Researcher: The site on this bacterial DUF86 domain-containing protein poses a mixed chemical problem: a binder has to cover hydrophobic side chains on helices while accommodating polar groups and charges of both signs beside them.

The target sequence is: MSERGDASVIDRKILDAASKLGDPYKVLNDTLKSYLIKRIVELTQIIRRFEKKYGVNFKEFEGRNLLDQLGHTWEVEEDYYEWDRAVTELERLEEILMELV

The starting minibinder, 90 residues long, is: SSPALQKAVKDLKADVKLMKKVLKKLRKYMAKGKEGAKRVKVYGLVAKKLAEIIREDYPKVKALGDKGDKDVNKLLKEAEEAIAAYEALQ

Predicted complex (target, then binder):
Amino acid sequence: MSERGDASVIDRKILDAASKLGDPYKVLNDTLKSYLIKRIVELTQIIRRFEKKYGVNFKEFEGRNLLDQLGHTWEVEEDYYEWDRAVTELERLEEILMELV
Amino acid sequence: SSPALQKAVKDLKADVKLMKKVLKKLRKYMAKGKEGAKRVKVYGLVAKKLAEIIREDYPKVKALGDKGDKDVNKLLKEAEEAIAAYEALQ
């Protein structure tokens, strides 16, 4: 096995598979865009559910310290972390998609 | 109403509200000219996907809902308007 086996073998298998569908670099680019779009829709839906539940956006929730004002229950704390992750990931995925368009 | 109808209605309502939010962002960045161009492409792709989702969910509500149900008819009209608003920006 060559020293490049883990990275080179994976790249070759991916390129070979994509080549069966068309131009491999176009296929991979389109596949990545489709994944990003699907995740952005999903994350936006998650964020909307928290915005509906708490009546504010995440910036307002955090800025008003609503976690503490709502009693710092396990449910509100779990919601806070899940909401924070969704907002952070959404911003990251939008930036990645902007690089590809 | 049946559980299937209740789910279909909930899903289509969520789709329509999400489309309205995305179209608001799309229009905001369209107004910025060249500085908004990449975000117009991003939110245009997201809106296109949502249009596909609405077109998938719309007939489920239409098939399951009573033709005289005012709430179902209002939702179906709102979905049609959301698609029309998206298509007007194409």

Modeller: All the structures here are predicted, and every change in binding comes from a computational assessment of them rather than from measurement. Each design is compared with the reference, meaning the best design so far.

Researcher: What does Lys17Glu do in the binder's first helix?

Modeller: It comes out ahead in the prediction and becomes the reference. Lys17 lies against the target's Arg48, putting like charges together. Glutamate keeps that contact and forms salt bridges with target Arg48 and Lys52, so the gain probably comes from turning repulsion into attraction. Elsewhere, binder Lys38 comes to rest on target Met98.

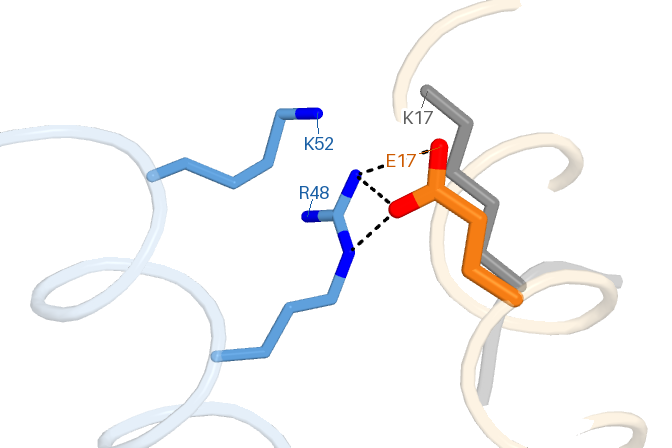
Lys17Glu, with the old side chain in gray, the new one in orange, and target Arg48 and Lys52 in blue. In every panel, a dashed line is a polar contact in that particular model; some don't hold up in repeat predictions, and the text doesn't count them.

Researcher: And Arg39Lys, in the second helix?

Modeller: That design ranks worse, so arginine stays. Either side chain leans on target Met98, and the contacts leave the loss unexplained. Arginine's broader charged group may be better at reaching the nearby target Glu94, but that is an inference.

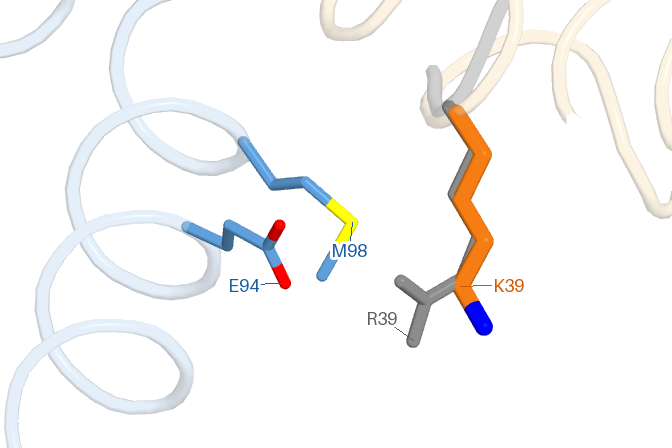
Arg39Lys beside target Glu94 and Met98.

Researcher: How does Ile53Glu fare, farther along that helix?

Modeller: It ranks about the same, and the reference stands. Isoleucine and glutamate both only graze target Val41, although binder Val46 loses its contact with target Ile40. Position 53 seems peripheral enough to tolerate a charge.

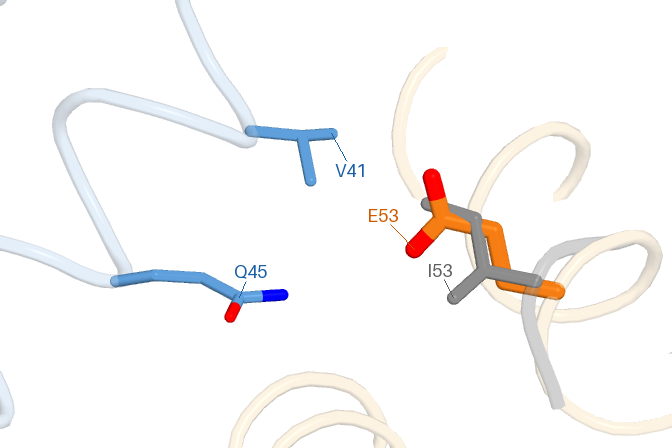
Ile53Glu with target Val41 and Gln45.

Researcher: What about Ala14Tyr in the first helix?

Modeller: It is predicted to bind worse and is dropped. Alanine sits against target Arg48, whereas tyrosine gives up that contact and merely brushes target Lys52. Binder Lys21 also ends up near the like charge of Arg48. The ring may be too bulky to settle where the methyl group fits.

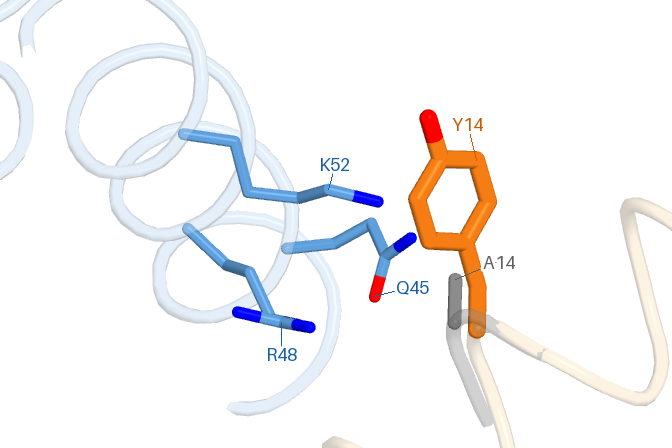
Ala14Tyr with target Gln45, Arg48 and Lys52.

Researcher: Next door, what happens with Lys13Asp?

Modeller: By the model, this design is more likely to bind, and Lys13Asp/Lys17Glu becomes the reference. Lys13 has no lasting contact with the target, but aspartate forms a salt bridge with its Arg48. As at position 17, an acid appears to suit this basic patch better than a lysine does.

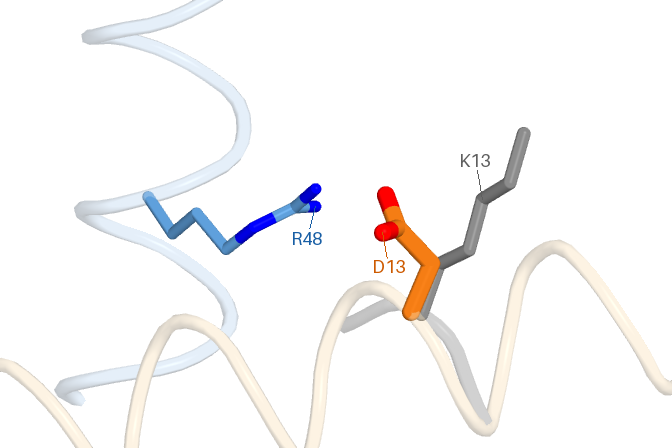
Lys13Asp and target Arg48.

Researcher: What follows from Lys49Asn in the second helix?

Modeller: It falls far behind in the prediction, so lysine is retained. Lys49 lies across target Ile37 and Val41, while asparagine reaches only Ile37. Binder Ala14 and Leu18 also lose contact with target Arg48, and binder Val46 with target Ile40. Lysine's long hydrocarbon stem probably serves as a hydrophobic surface here, which a short polar amide cannot replace.

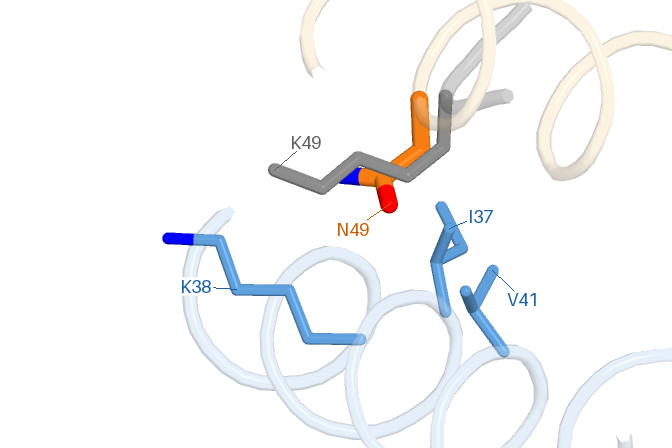
Lys49Asn with target Ile37, Lys38 and Val41.

Researcher: How about Leu18Ala, back in the first helix?

Modeller: It ranks better, making Lys13Asp/Lys17Glu/Leu18Ala the reference. Leucine touches target Thr44, Gln45 and Arg48, and alanine keeps Thr44 and Gln45. Its neighbours rearrange: binder Asp13 switches its salt bridge from Arg48 to target Lys52, binder Ala14 moves from Arg48 to Gln45, and binder Asp15 gains a hydrogen bond to Gln45. The smaller side chain plausibly lets the helix seat more comfortably.

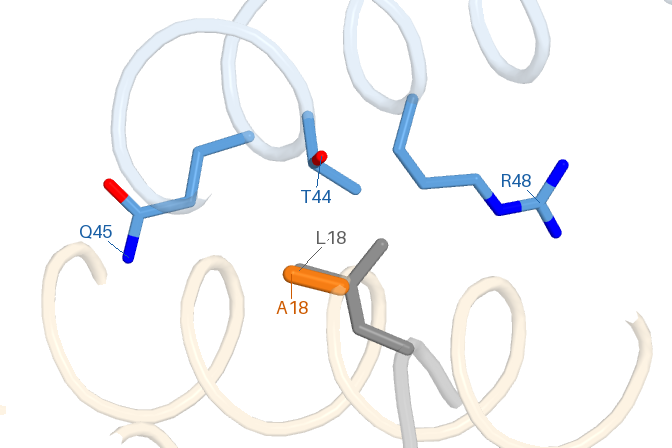
Leu18Ala facing target Thr44, Gln45 and Arg48.

Researcher: And Ala18Val at that same position?

Modeller: Valine is predicted to bind worse, and alanine stays. It still meets target Thr44 and Gln45, but packing is lost between binder Ala14 and target Gln45, binder Glu17 and target Lys52, and binder Lys21 and target Thr44. As with leucine, extra bulk may keep the surrounding helix from settling.

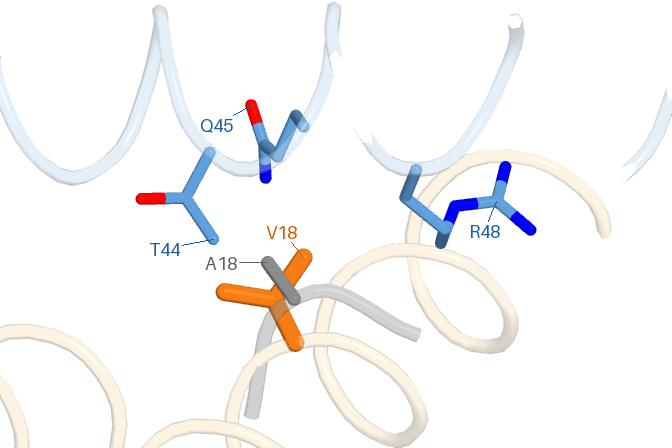
Ala18Val with target Thr44, Gln45 and Arg48.

Researcher: What does Glu17Trp do?

Modeller: The design is far less likely to bind, by the model, so glutamate remains. Tryptophan rests on target Arg48 and hydrogen bonds to target Glu51, but forfeits the salt bridges to Arg48 and Lys52. Binder Ala18, Lys21 and Lys38 also lose packing against target Gln45, Thr44 and Met98, respectively. Binder Asp13 picks up a bridge to Arg48, apparently too little to offset the lost charge and added bulk.

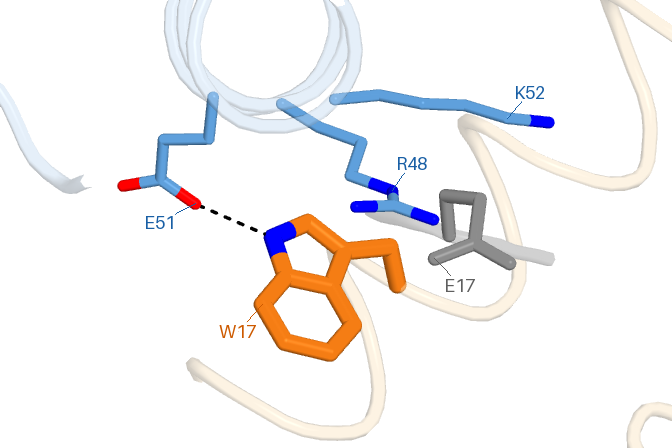
Glu17Trp among target Arg48, Glu51 and Lys52.

Researcher: How does Ala18Ser compare?

Modeller: It comes out behind in the prediction and is set aside. Serine only skims target Thr44 and Gln45. Binder Ala14 loses Gln45, and binder Glu17 loses both its packing and its salt bridge with target Lys52. Taken with leucine and valine, this suggests that position 18 needs to be nonpolar as well as small. Alanine's stronger preference for helices may also contribute.

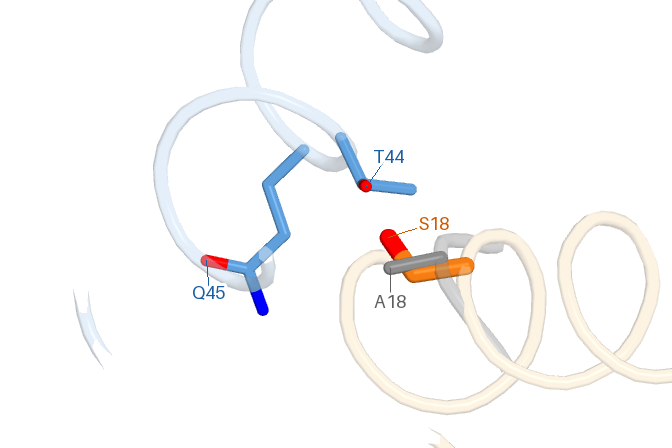
Ala18Ser beside target Thr44 and Gln45.

Researcher: What about Asp13Glu?

Modeller: The prediction is essentially unchanged, and the reference keeps aspartate. Either acid forms a salt bridge with target Lys52, so charge seems to matter more than reach here.

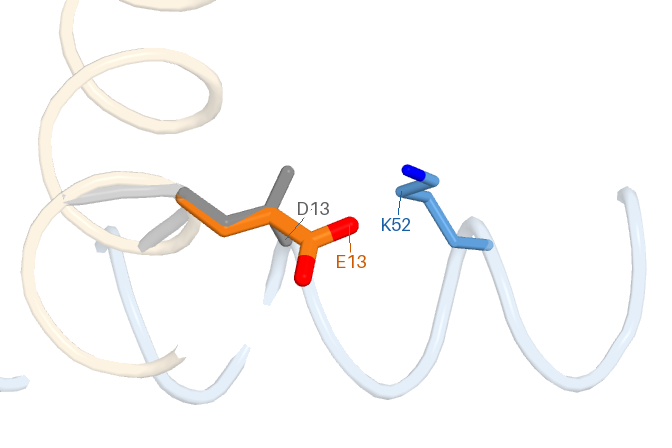
Asp13Glu and target Lys52.

Researcher: In the second helix, what happens with Leu50Ala?

Modeller: It ranks about level, and leucine stays. Alanine hardly reaches target Val41, which leucine covers, and binder Arg39 loses a salt bridge to target Glu94. However, binder Val42, Lys49 and Ile53 gain contacts with the target's Val101, Lys38 and Val41, respectively. Those adjustments may compensate for the missing bulk.

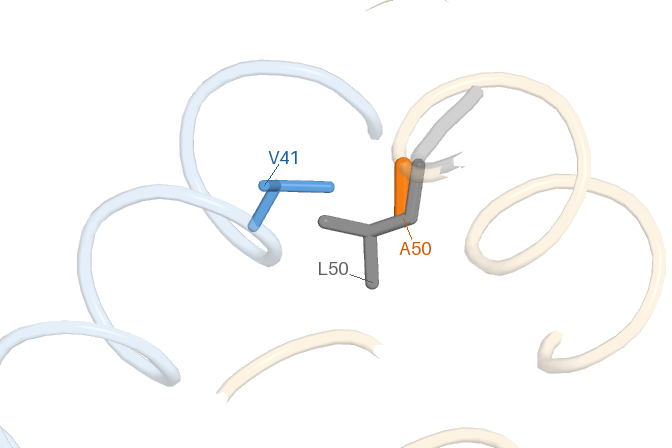
Leu50Ala opposite target Val41.

Researcher: And Lys25His in the first helix?

Modeller: It is predicted to bind about as well and is not carried forward. Lysine forms a salt bridge with target Glu94, while histidine finds no consistent partner. That bridge seems to add little, as can happen when water competes for exposed charges.

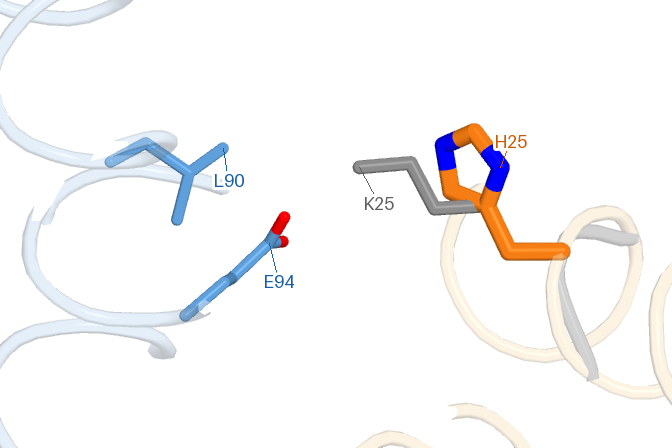
Lys25His with target Leu90 and Glu94.

Researcher: What does Lys38Glu do in the binder's second helix?

Modeller: It comes out roughly even in the prediction, leaving the reference as it is. Lysine's hydrogen bond to the backbone of target Met98 disappears, but glutamate still lies against that methionine. The packing may matter more than the group at the tip.

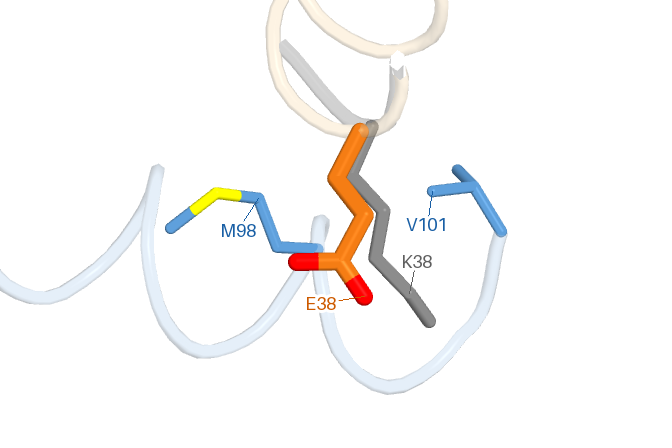
Binder Lys38Glu near target Met98 and Val101.

Researcher: How does Lys21Ala fare in the first helix?

Modeller: The ranking hardly moves, and lysine is kept. Lys21 rests on target Thr44 and pairs with target Glu51, whereas alanine retains only a glancing contact with Thr44. This salt bridge also looks dispensable.

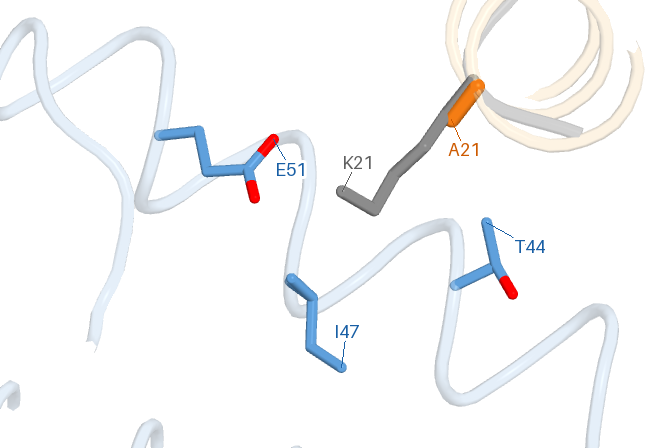
Lys21Ala with target Thr44, Ile47 and Glu51.

Researcher: And Lys21Phe?

Modeller: By the model, it is about as likely to bind as the reference, which stands. The ring spreads over target Thr44, Ile47, Glu51 and Leu90, but the salt bridge to Glu51 goes, as does the one between binder Lys25 and target Glu94. New packing may balance lost pairing, though the alanine result suggests that this position is simply tolerant.

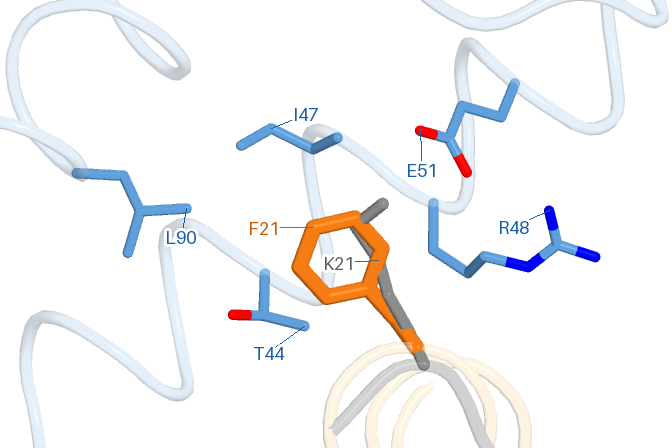
Lys21Phe among target Thr44, Ile47, Arg48, Glu51 and Leu90.

Researcher: What about Tyr43Glu in the second helix?

Modeller: It ranks much the same, so tyrosine remains. Tyr43 lies against target Glu94 and hydrogen bonds to it, while glutamate puts a like charge nearby. Binder Val42 gains a contact with Glu94, but the contacts do not fully explain why the expected repulsion costs so little.

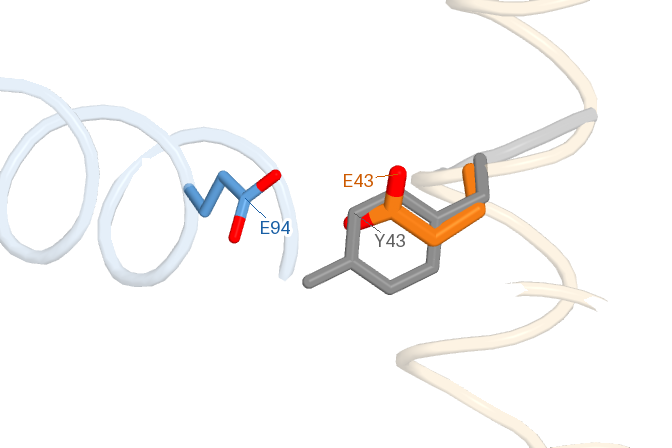
Tyr43Glu beside target Glu94.

Researcher: What happens with Ala14Met in the first helix?

Modeller: Predicted binding stays about the same, and alanine is retained. Both side chains contact target Gln45. Flexible methionine may fit where a rigid tyrosine ring does not, although the tyrosine design has different residues at positions 13 and 18, so the comparison is indirect.

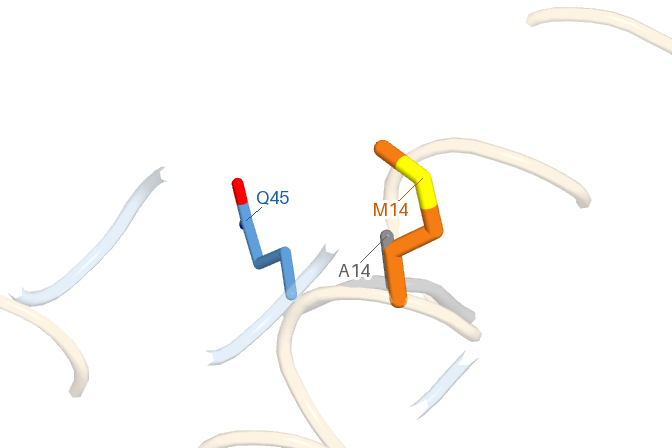
Ala14Met and target Gln45.

Researcher: Which design is best overall?

Modeller: Lys13Asp/Lys17Glu/Leu18Ala, which ranks far better than the start and has a confidently predicted interface.

Its sequence is: SSPALQKAVKDLDADVEAMKKVLKKLRKYMAKGKEGAKRVKVYGLVAKKLAEIIREDYPKVKALGDKGDKDVNKLLKEAEEAIAAYEALQ

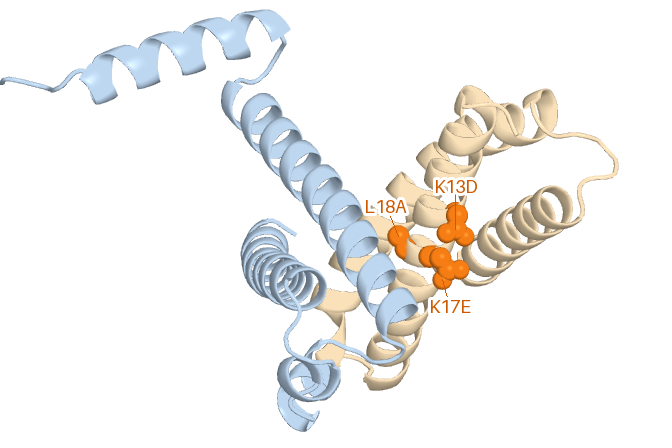
The whole complex, with the target in pale blue, the binder in pale orange, and the side chains of Lys13Asp/Lys17Glu/Leu18Ala as orange spheres.

Researcher: So what does this target want from a binder?

Modeller: On the binder's first helix, the predictions favor acids facing target Arg48 and Lys52: glutamate at 17, and either aspartate or glutamate at 13. They prefer alanine at 18, against target Thr44 and Gln45. On the second helix, they favor the long side chain of Lys49 across target Ile37 and Val41, and Arg39 beside target Glu94 and Met98. Binder Val42, Leu45 and Val46 cover more of the hydrophobic surface, though no substitution tests them.

The predictions argue against lysine at binder positions 13, 17 and 39, tyrosine at 14, tryptophan at 17, larger or polar residues at 18, and a short amide at 49. Positions 21, 25, 38, 43, 50 and 53 tolerate the individual substitutions tried, even where a salt bridge or hydrogen bond is lost. What the model favors most clearly is negative charge at the basic patch, a small nonpolar residue beside it, and enough reach to cover the hydrophobic stretch.